Client: My target is a YjcQ family protein from Negativicutes, possibly just one domain of it: MDNFKIIYKILKVFEKNLDVEEPDWEDLTPKKLNISEVLWQNLIQMLIKAGYIDGIKITSTATGTYLTPINPQITLQGLQYLEENSMMRKAYRLAKGIKDITPGI

My starting binder is a nanobody, numbered sequentially along its chain rather than by an antibody scheme: QVQLQESGGGLVQAGGSLRLSCAASGIILRLSAIAWYRQTPGKQRERIAIITIFGEIDYVDSVKGRFTISRDDAKNTMYLQMNSLIPEDTAVYYCNLVRRRRSRAEEFWGRGTQVTVSS

Structure prediction before any mutation:
């Protein structure tokens, strides 16, 4: 399991929903990402605390930790991460001589 | 017009099971936060189970392990499976749906269904 590949997918879902009146978060669910609920919760909290996504409140209670969506969205830092990863992948393809007909991530 | 239609309530003996259903029309459950609440006379409604817009599921302690919230996207229907019922579970149960738009939320309620647990 590559946790950074999953993080990239998560950020892409948030980016997709930037220009959507009724956001569809189906691609963000643990089932759709094919990961456990525990890993999913940890990755979402990690992204919030690192400043890559925002608009989600983290509340810790006696019954557990809750994520309350206020206005979920990707931050500028999250967008920069996506851009840097796209540039790195493009540079790798050029260095290996791979044709530009290969679909991106 | 958004409509929520609850069913499956009734009288059941302690230790028994019930499955509540809430069929939605005019709104897509998959795009919404969905929840079950219950209310006993003289008390405020209590949220007992939720599925968030991110698919995260949570329960209050008093029902954890006994109740299961779920949804069927194809039928646009949510469910509450209630096992190991006790008399303290007697209440009116409501389905609740919150649709989040950019920077705002709309909330919808069912009319409620009575669940009575006898000892």
């Amino acid at each position: 399991m590559d946790n950074f590949k999953i993080i990239y997918k998560i950020l892409k879902v948030f980016e997709k929903n930037l220009d959507v009146e009724e956001p569809d978060w189906e691609d963000l669910t643990p089932k759709k990402l094919n990961i456990s609920e525990v890993l999913w919760q940890n990755l979402i909290q990690m992204l919030i605390k690192a400043g890559y996504i925002d608009g989600i409140k983290i509340t810790s209670t006696a019954t557990g930790t809750y994520l309350t969506p206020i206005n979920p969205q990707i931050t500028l830092q999250g967008l920069q991460y996506l851009e840097e990863n796209s540039m790195m992948r493009k540079a790798y393809r050029l260095a290996k001589g791979i044709k530009d007909i290969t679909p991106g991530i | 017009q958004v409509q929520l239609q609850e069913s499956g309530g009734g009288l059941v003996q302690a230790g028994g099971s019930l499955r509540l259903s809430c069929a939605a029309s005019g709104i897509i459950l998959r795009l919404s936060a969905i929840a079950w609440y219950r209310q006993t006379p003289g008390k405020q409604r209590e949220r007992i189970a939720i599925i968030t817009i991110f698919g995260e599921i949570d329960y209050v302690d008093s029902v954890k392990g006994r109740f299961t919230i779920s949804r069927d996207d194809a039928k646009n229907t949510m469910y509450l499976q209630m096992n190991s019922l006790i008399p303290e579970d007697t209440a009116v149960y409501y389905c609740n749906l919150v649709r989040r738009r950019r920077s705002r939320a709309e909330e919808f309620w069912g009319r409620g269904t009575q669940v009575t647990v006898s000892s």

What is the site like?

Consultant: It combines an acidic loop, including Glu21, Glu22 and Asp24, with a hydrophobic patch around Trp25, Trp40 and Pro69. All the structures and outcomes here are model predictions, not experimental results.

Client: Take I53A/F54V, in CDR2. Ile53 rests on target Trp25 and Pro69, while Phe54 contacts both plus Leu28, Trp40, Ile56 and Pro72.

Consultant: Computed binding drops sharply, and no reliable pose emerges. Shrinking both side chains probably leaves the hydrophobic patch underfilled, though their separate effects are unknown.

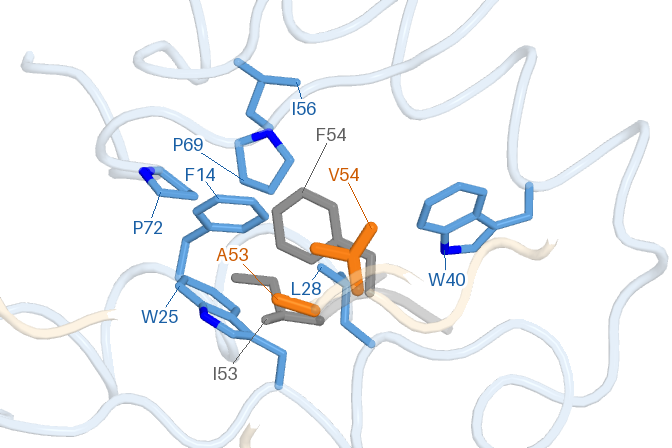
I53A/F54V overlaid on the earlier pose near target Trp25, Trp40 and Pro69, with old side chains gray, new ones orange and target residues blue. Only one of the repeated predictions is pictured each time, with dashes for its possible hydrogen bonds; some don't hold up in repeat predictions, and the text doesn't count them.

Client: What about R102E, in CDR3? Arg102 makes a backbone-to-backbone hydrogen bond with target Glu21.

Consultant: The calculation strongly disfavors it and cannot place the nanobody with confidence. Glutamate could make the same backbone bond, so the likelier problem is negative charge beside an acidic loop.

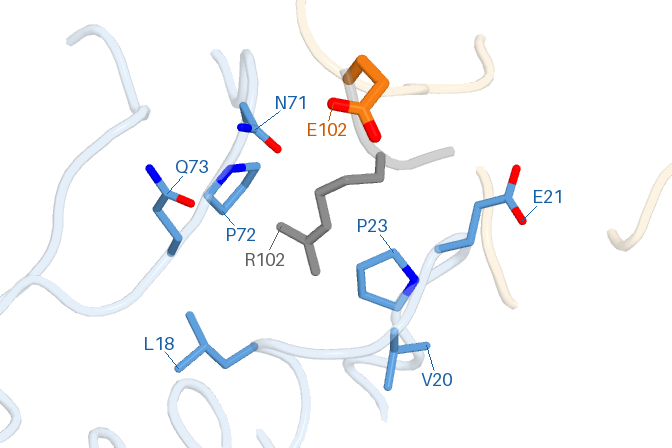
R102E with target Val20, Glu21 and Asn71.

Client: And T52P? Thr52, in CDR2, only grazes target Leu67.

Consultant: It ranks lower, with an uncertain pose. So faint a contact explains little, but proline restricts the backbone and may distort the loop carrying Ile53 and Phe54.

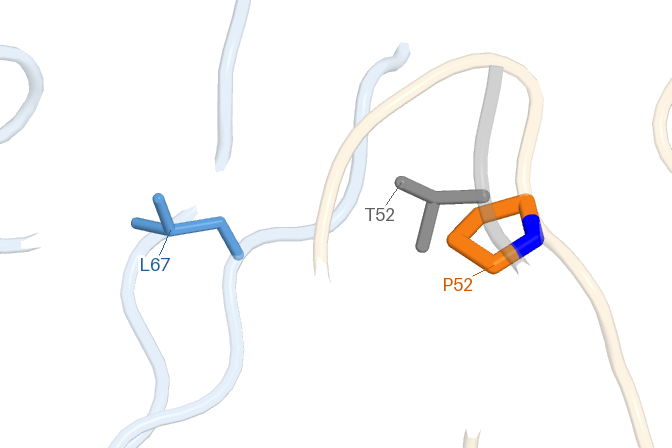
T52P with target Leu67.

Client: How does G55R fare? Gly55, also in CDR2, just brushes target Thr29.

Consultant: It is predicted to bind more tightly and becomes the best design so far. Arg55 forms salt bridges with target Asp24 and Glu26 and lies against Thr29, while the binder's Ile53 gains Pro72. Binder residues Arg30, Asp61 and Arg100 each lose a contact, but pairing with those acids apparently outweighs that.

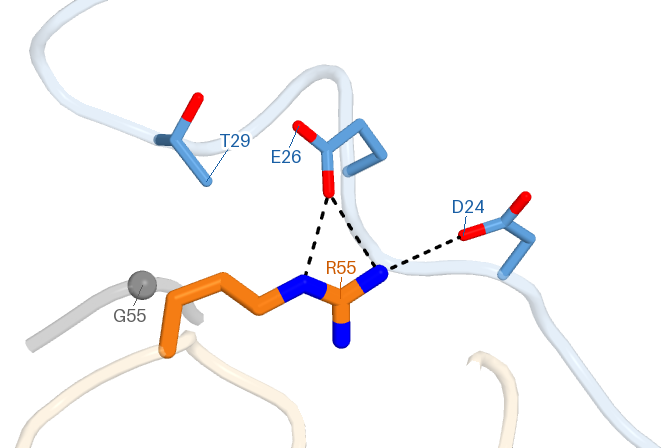
G55R with target Asp24, Glu26 and Thr29.

Client: With Arg55 in place, what does I53V do? Ile53 now touches target Trp25, Pro69 and Pro72.

Consultant: The ranking is about the same, so Ile53 stays. Valine keeps Trp25 and Pro69 but misses Pro72, suggesting that this last contact adds little.

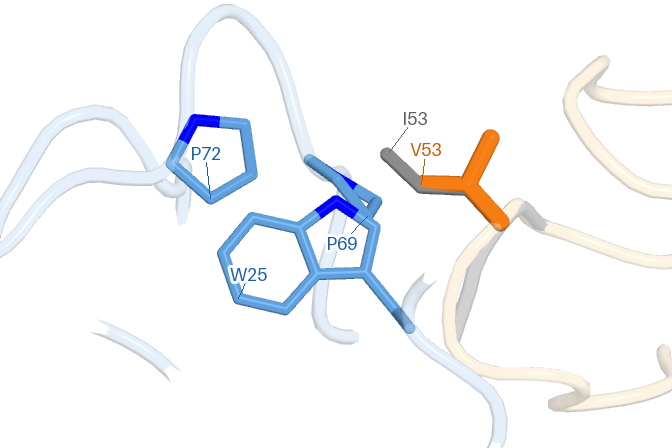
I53V with target Trp25, Pro69 and Pro72.

Client: Consider I53Y/F54V. Both original residues sit on the target's hydrophobic patch, sharing Trp25, Pro69 and Pro72.

Consultant: That pair is predicted to bind much more weakly and has no dependable pose. Tyrosine may crowd one position while valine underfills the other, but neither mutation is tested alone.

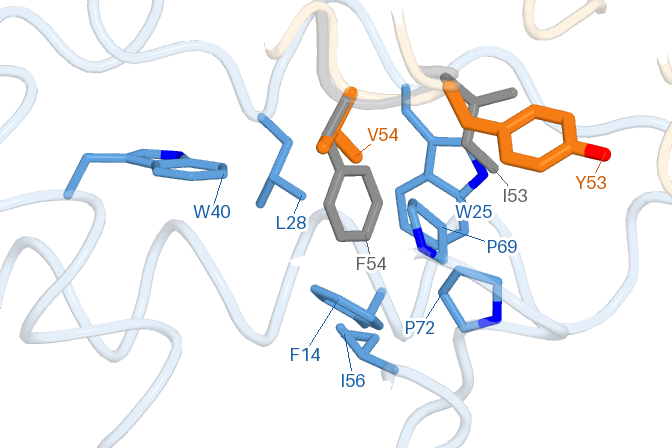
I53Y/F54V overlaid on the earlier pose near target Trp25, Trp40 and Pro69.

Client: What of R55Y/R101D? Arg55 pairs with target Asp24 and Glu26, and CDR3's Arg101 lies against Glu21 and pairs with Glu22.

Consultant: It ranks far lower, and its placement is unresolved. Removing two positive charges and adding a negative one plausibly undermines attraction to the acidic surface.

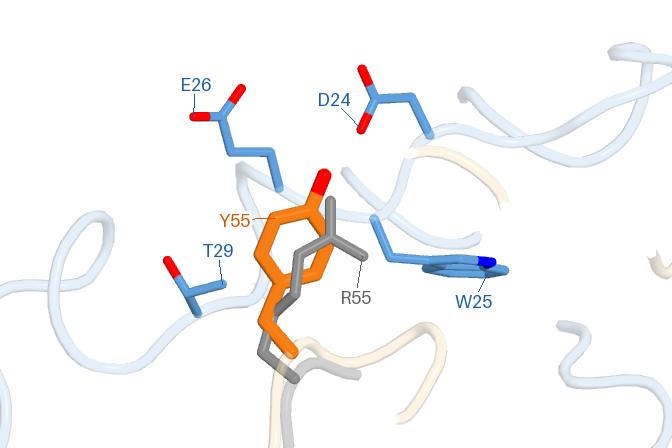
The R55Y mutation with target Asp24, Trp25, Glu26 and Thr29.

Client: And F54L alone? Phe54 spans the target's hydrophobic patch, from Trp25 to Trp40.

Consultant: Computed binding hardly moves, and Phe54 is retained. Leucine holds target Trp25, Ile56, Pro69 and Pro72 but loses Leu28 and Trp40, and the binder's Arg101 loses its salt bridge. A sizable hydrophobic side chain seems sufficient, even without a ring.

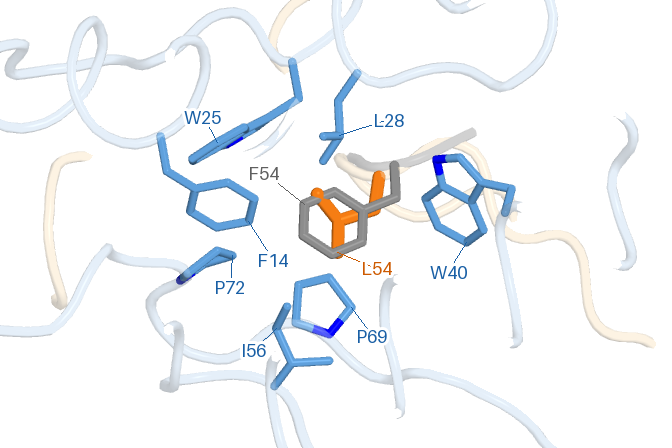
F54L with target Trp25, Leu28, Trp40 and Pro69.

Client: How about R30Y/R55L? Arg30, in CDR1, forms a salt bridge with target Asp24, and Arg55 does so with Asp24 and Glu26.

Consultant: This is heavily disfavored, with no trustworthy pose. Neither replacement is charged, so Asp24 presumably loses both partners, though I cannot divide the cost between them.

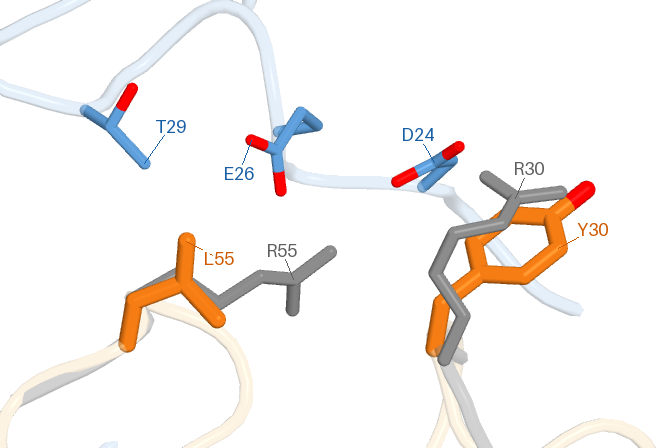
R30Y/R55L overlaid on the earlier pose near target Asp24, Glu26 and Thr29.

Client: What happens with R99I? Arg99, in CDR3, leans against target Glu22.

Consultant: Computed binding goes down. Isoleucine scarcely reaches Glu22, and although the binder's Arg101 settles against that residue, Leu31 loses touch with it and Arg102 loses its backbone bond to target Glu21. The long, positive side chain may help seat the surrounding loops.

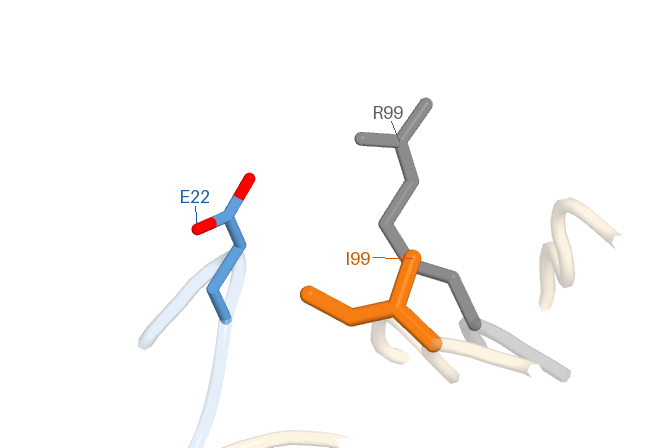
R99I with target Glu22.

Client: Now F54E/R102K. Phe54 covers the hydrophobic patch, while Arg102 has a salt bridge to target Asp19 and contacts Glu21, including the backbone bond.

Consultant: The variant ranks much lower and finds no convincing pose. Burying a carboxylate among hydrophobic residues should be costly, but the lysine may contribute too.

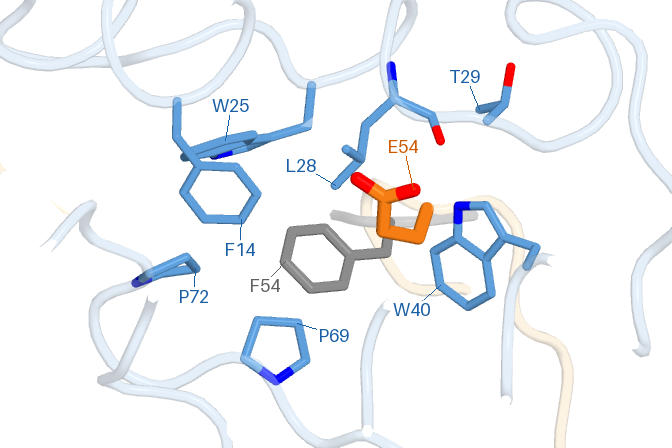
The F54E mutation overlaid on the earlier pose near target Trp25, Leu28 and Trp40.

Client: What about S32R? Ser32, in CDR1, has no consistent contact with the target.

Consultant: It is predicted to bind far more weakly, with no settled pose. The contacts don't explain this; perhaps arginine lacks room. Positive charge evidently does not help everywhere.

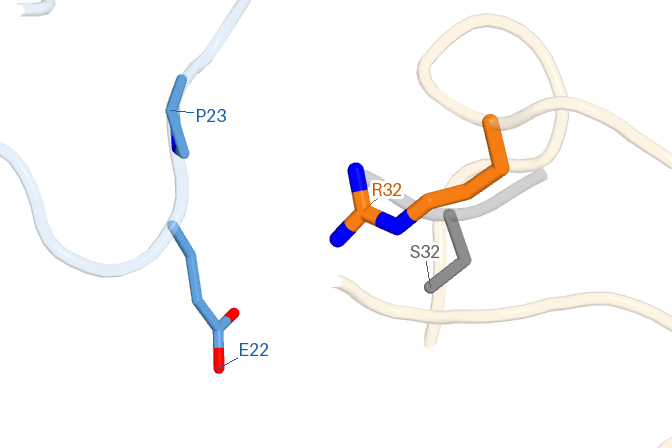
S32R with target Glu22 and Pro23.

Client: And E56Q? The binder's Glu56, in CDR2, rests on target Trp40 and Leu67 and hydrogen-bonds to Gln41.

Consultant: The calculation favors it, making this the best design so far. Gln56 keeps Trp40 and Gln41, drops Leu67 and adds a hydrogen bond to target Glu37. The binder's Arg71 and Arg101 lose salt bridges, but an amide can donate a bond to Glu37 where a carboxylate would be repelled, which likely explains the gain.

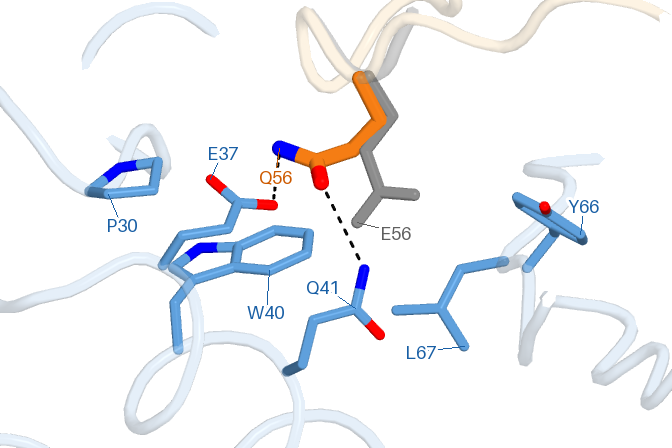
E56Q with target Glu37, Trp40 and Gln41.

Client: Building on that, what about I53V/D58L? Ile53 touches target Trp25, Pro69 and Pro72, and CDR2's Asp58 lies against Tyr66.

Consultant: It ranks about level, and neither mutation is kept. Val53 misses Pro72, while Leu58 still meets Tyr66, so that contact seems not to need a charge. The binder's Arg71 regains its salt bridge to target Glu26, and Gln56 loses its bond to Gln41.

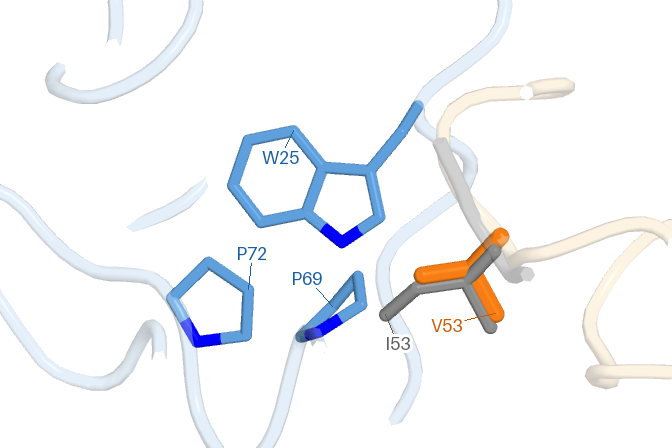
The I53V mutation with target Trp25, Pro69 and Pro72.

Client: And I53V alone in this Gln56 background, with Ile53 making those same contacts?

Consultant: Computed binding is essentially unchanged, so isoleucine remains. Valine again gives up only target Pro72, supporting the idea that either branched side chain fits.

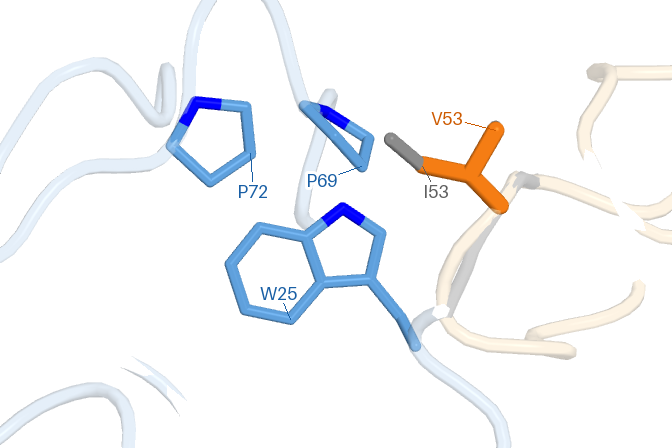
I53V beside target Trp25, Pro69 and Pro72.

Client: How does R30K/A33D do, in CDR1? Arg30 pairs with target Asp24, and Ala33 makes no lasting contact.

Consultant: Computed binding goes up, and both mutations enter the best design so far. Lys30 preserves the salt bridge, Asp33 lightly touches target Pro69, and the binder's Ser103 gains a hydrogen bond to Glu21. That bond may help, but this step cannot credit either mutation individually.

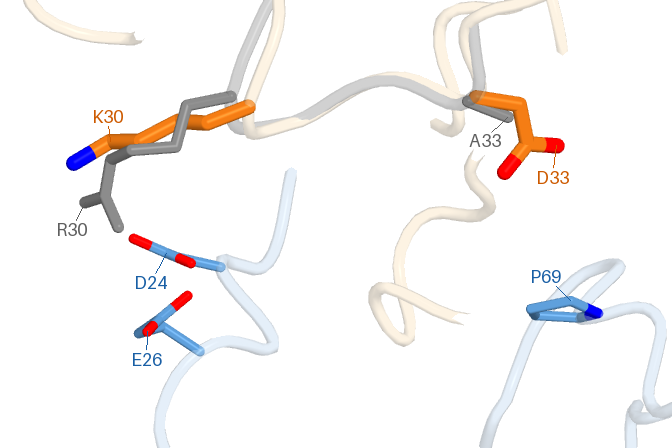
R30K/A33D with target Asp24, Glu26 and Pro69.

Client: What about K30R/D58L? Lys30 pairs with target Asp24, and Asp58 rests on Tyr66.

Consultant: The calculation shows no real preference, so the design stays as it is. Arg30 and Leu58 keep those contacts, although the binder's Gln56 loses its bonds to target Glu37 and Gln41. Either positive residue appears to serve at position 30.

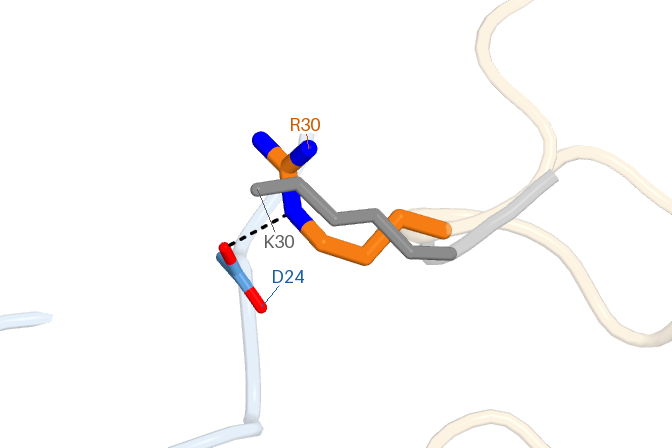
The K30R mutation with target Asp24.

Client: And R99I in this background? Arg99 now both lies against target Glu22 and forms a salt bridge with it.

Consultant: Here it is predicted to bind much more weakly. Isoleucine only skims Glu22, and a new salt bridge from the binder's Arg101 to that residue does not compensate. The larger penalty may reflect Arg99 having more to lose.

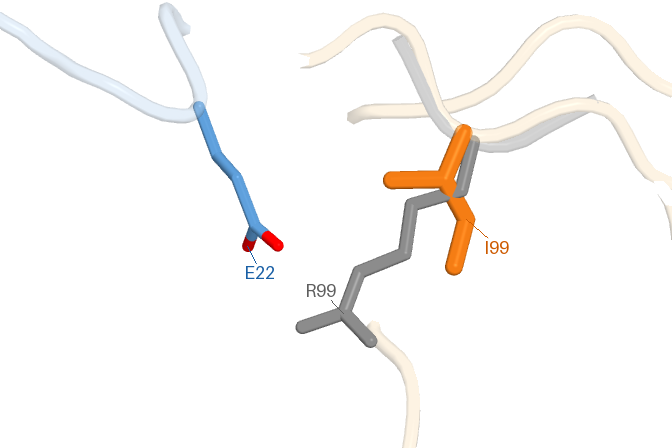
R99I beside target Glu22.

Client: What does L31A/R102K do? CDR1's Leu31 contacts target Glu22 and Asp24. Arg102 hydrogen-bonds to Asn71 and to the backbones of Asn17, Val20, Glu21 and Pro72.

Consultant: It ranks far lower. Ala31 only grazes target Pro23, Lys102 retains just Glu21, and the binder's Gln56 loses its bond to Gln41. Lysine keeps the charge but probably cannot reproduce arginine's spread of hydrogen bonds, though the missing leucine could matter as much.

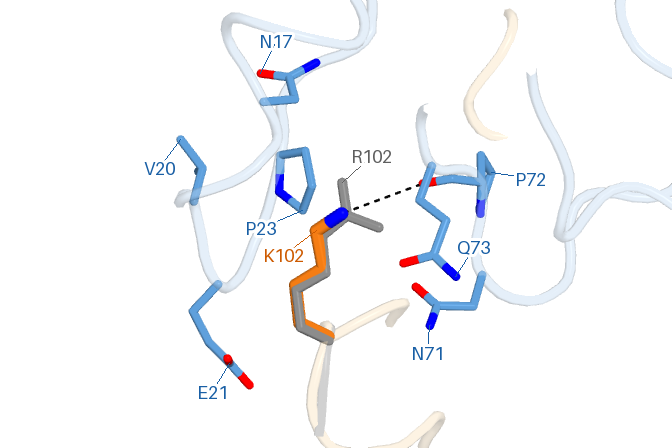
The R102K mutation with target Asn17, Val20, Glu21, Asn71 and Pro72.

Client: Which design comes out best overall?

Consultant: The one carrying R30K/A33D/G55R/E56Q, which ranks far above the start and has a confidently predicted interface: QVQLQESGGGLVQAGGSLRLSCAASGIILKLSDIAWYRQTPGKQRERIAIITIFRQIDYVDSVKGRFTISRDDAKNTMYLQMNSLIPEDTAVYYCNLVRRRRSRAEEFWGRGTQVTVSS

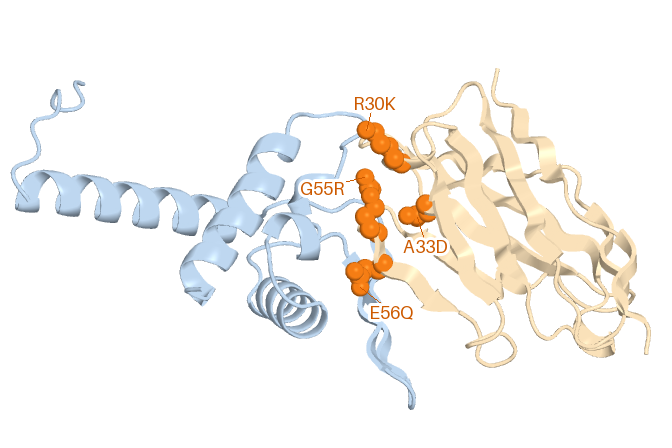
The whole final complex, with the target pale blue, the binder pale orange and side chains that differ from the start as orange spheres.

Client: So what does this target want from a binder?

Consultant: The predictions favor a hydrophobic center flanked by well-placed positive charges. Binder positions 53 and 54 cover the patch around target Trp25, with isoleucine or valine at 53 and phenylalanine or leucine at 54. Arg55 and either lysine or arginine at 30 engage the target's Asp24, with Arg55 also reaching Glu26. In CDR3, Arg99 pairs with target Glu22, and Arg102 bonds to Glu21 and nearby backbone. At binder position 56, neutral glutamine is preferred to glutamate beside target Glu37, while 58 tolerates aspartate or leucine.

The calculations disfavor glutamate at 102, isoleucine at 99, proline at 52 and arginine at 32. On the less direct evidence of paired mutations, they also discourage valine or an acid at 54, removing the charge at 55, and shrinking Leu31 while swapping Arg102 for lysine.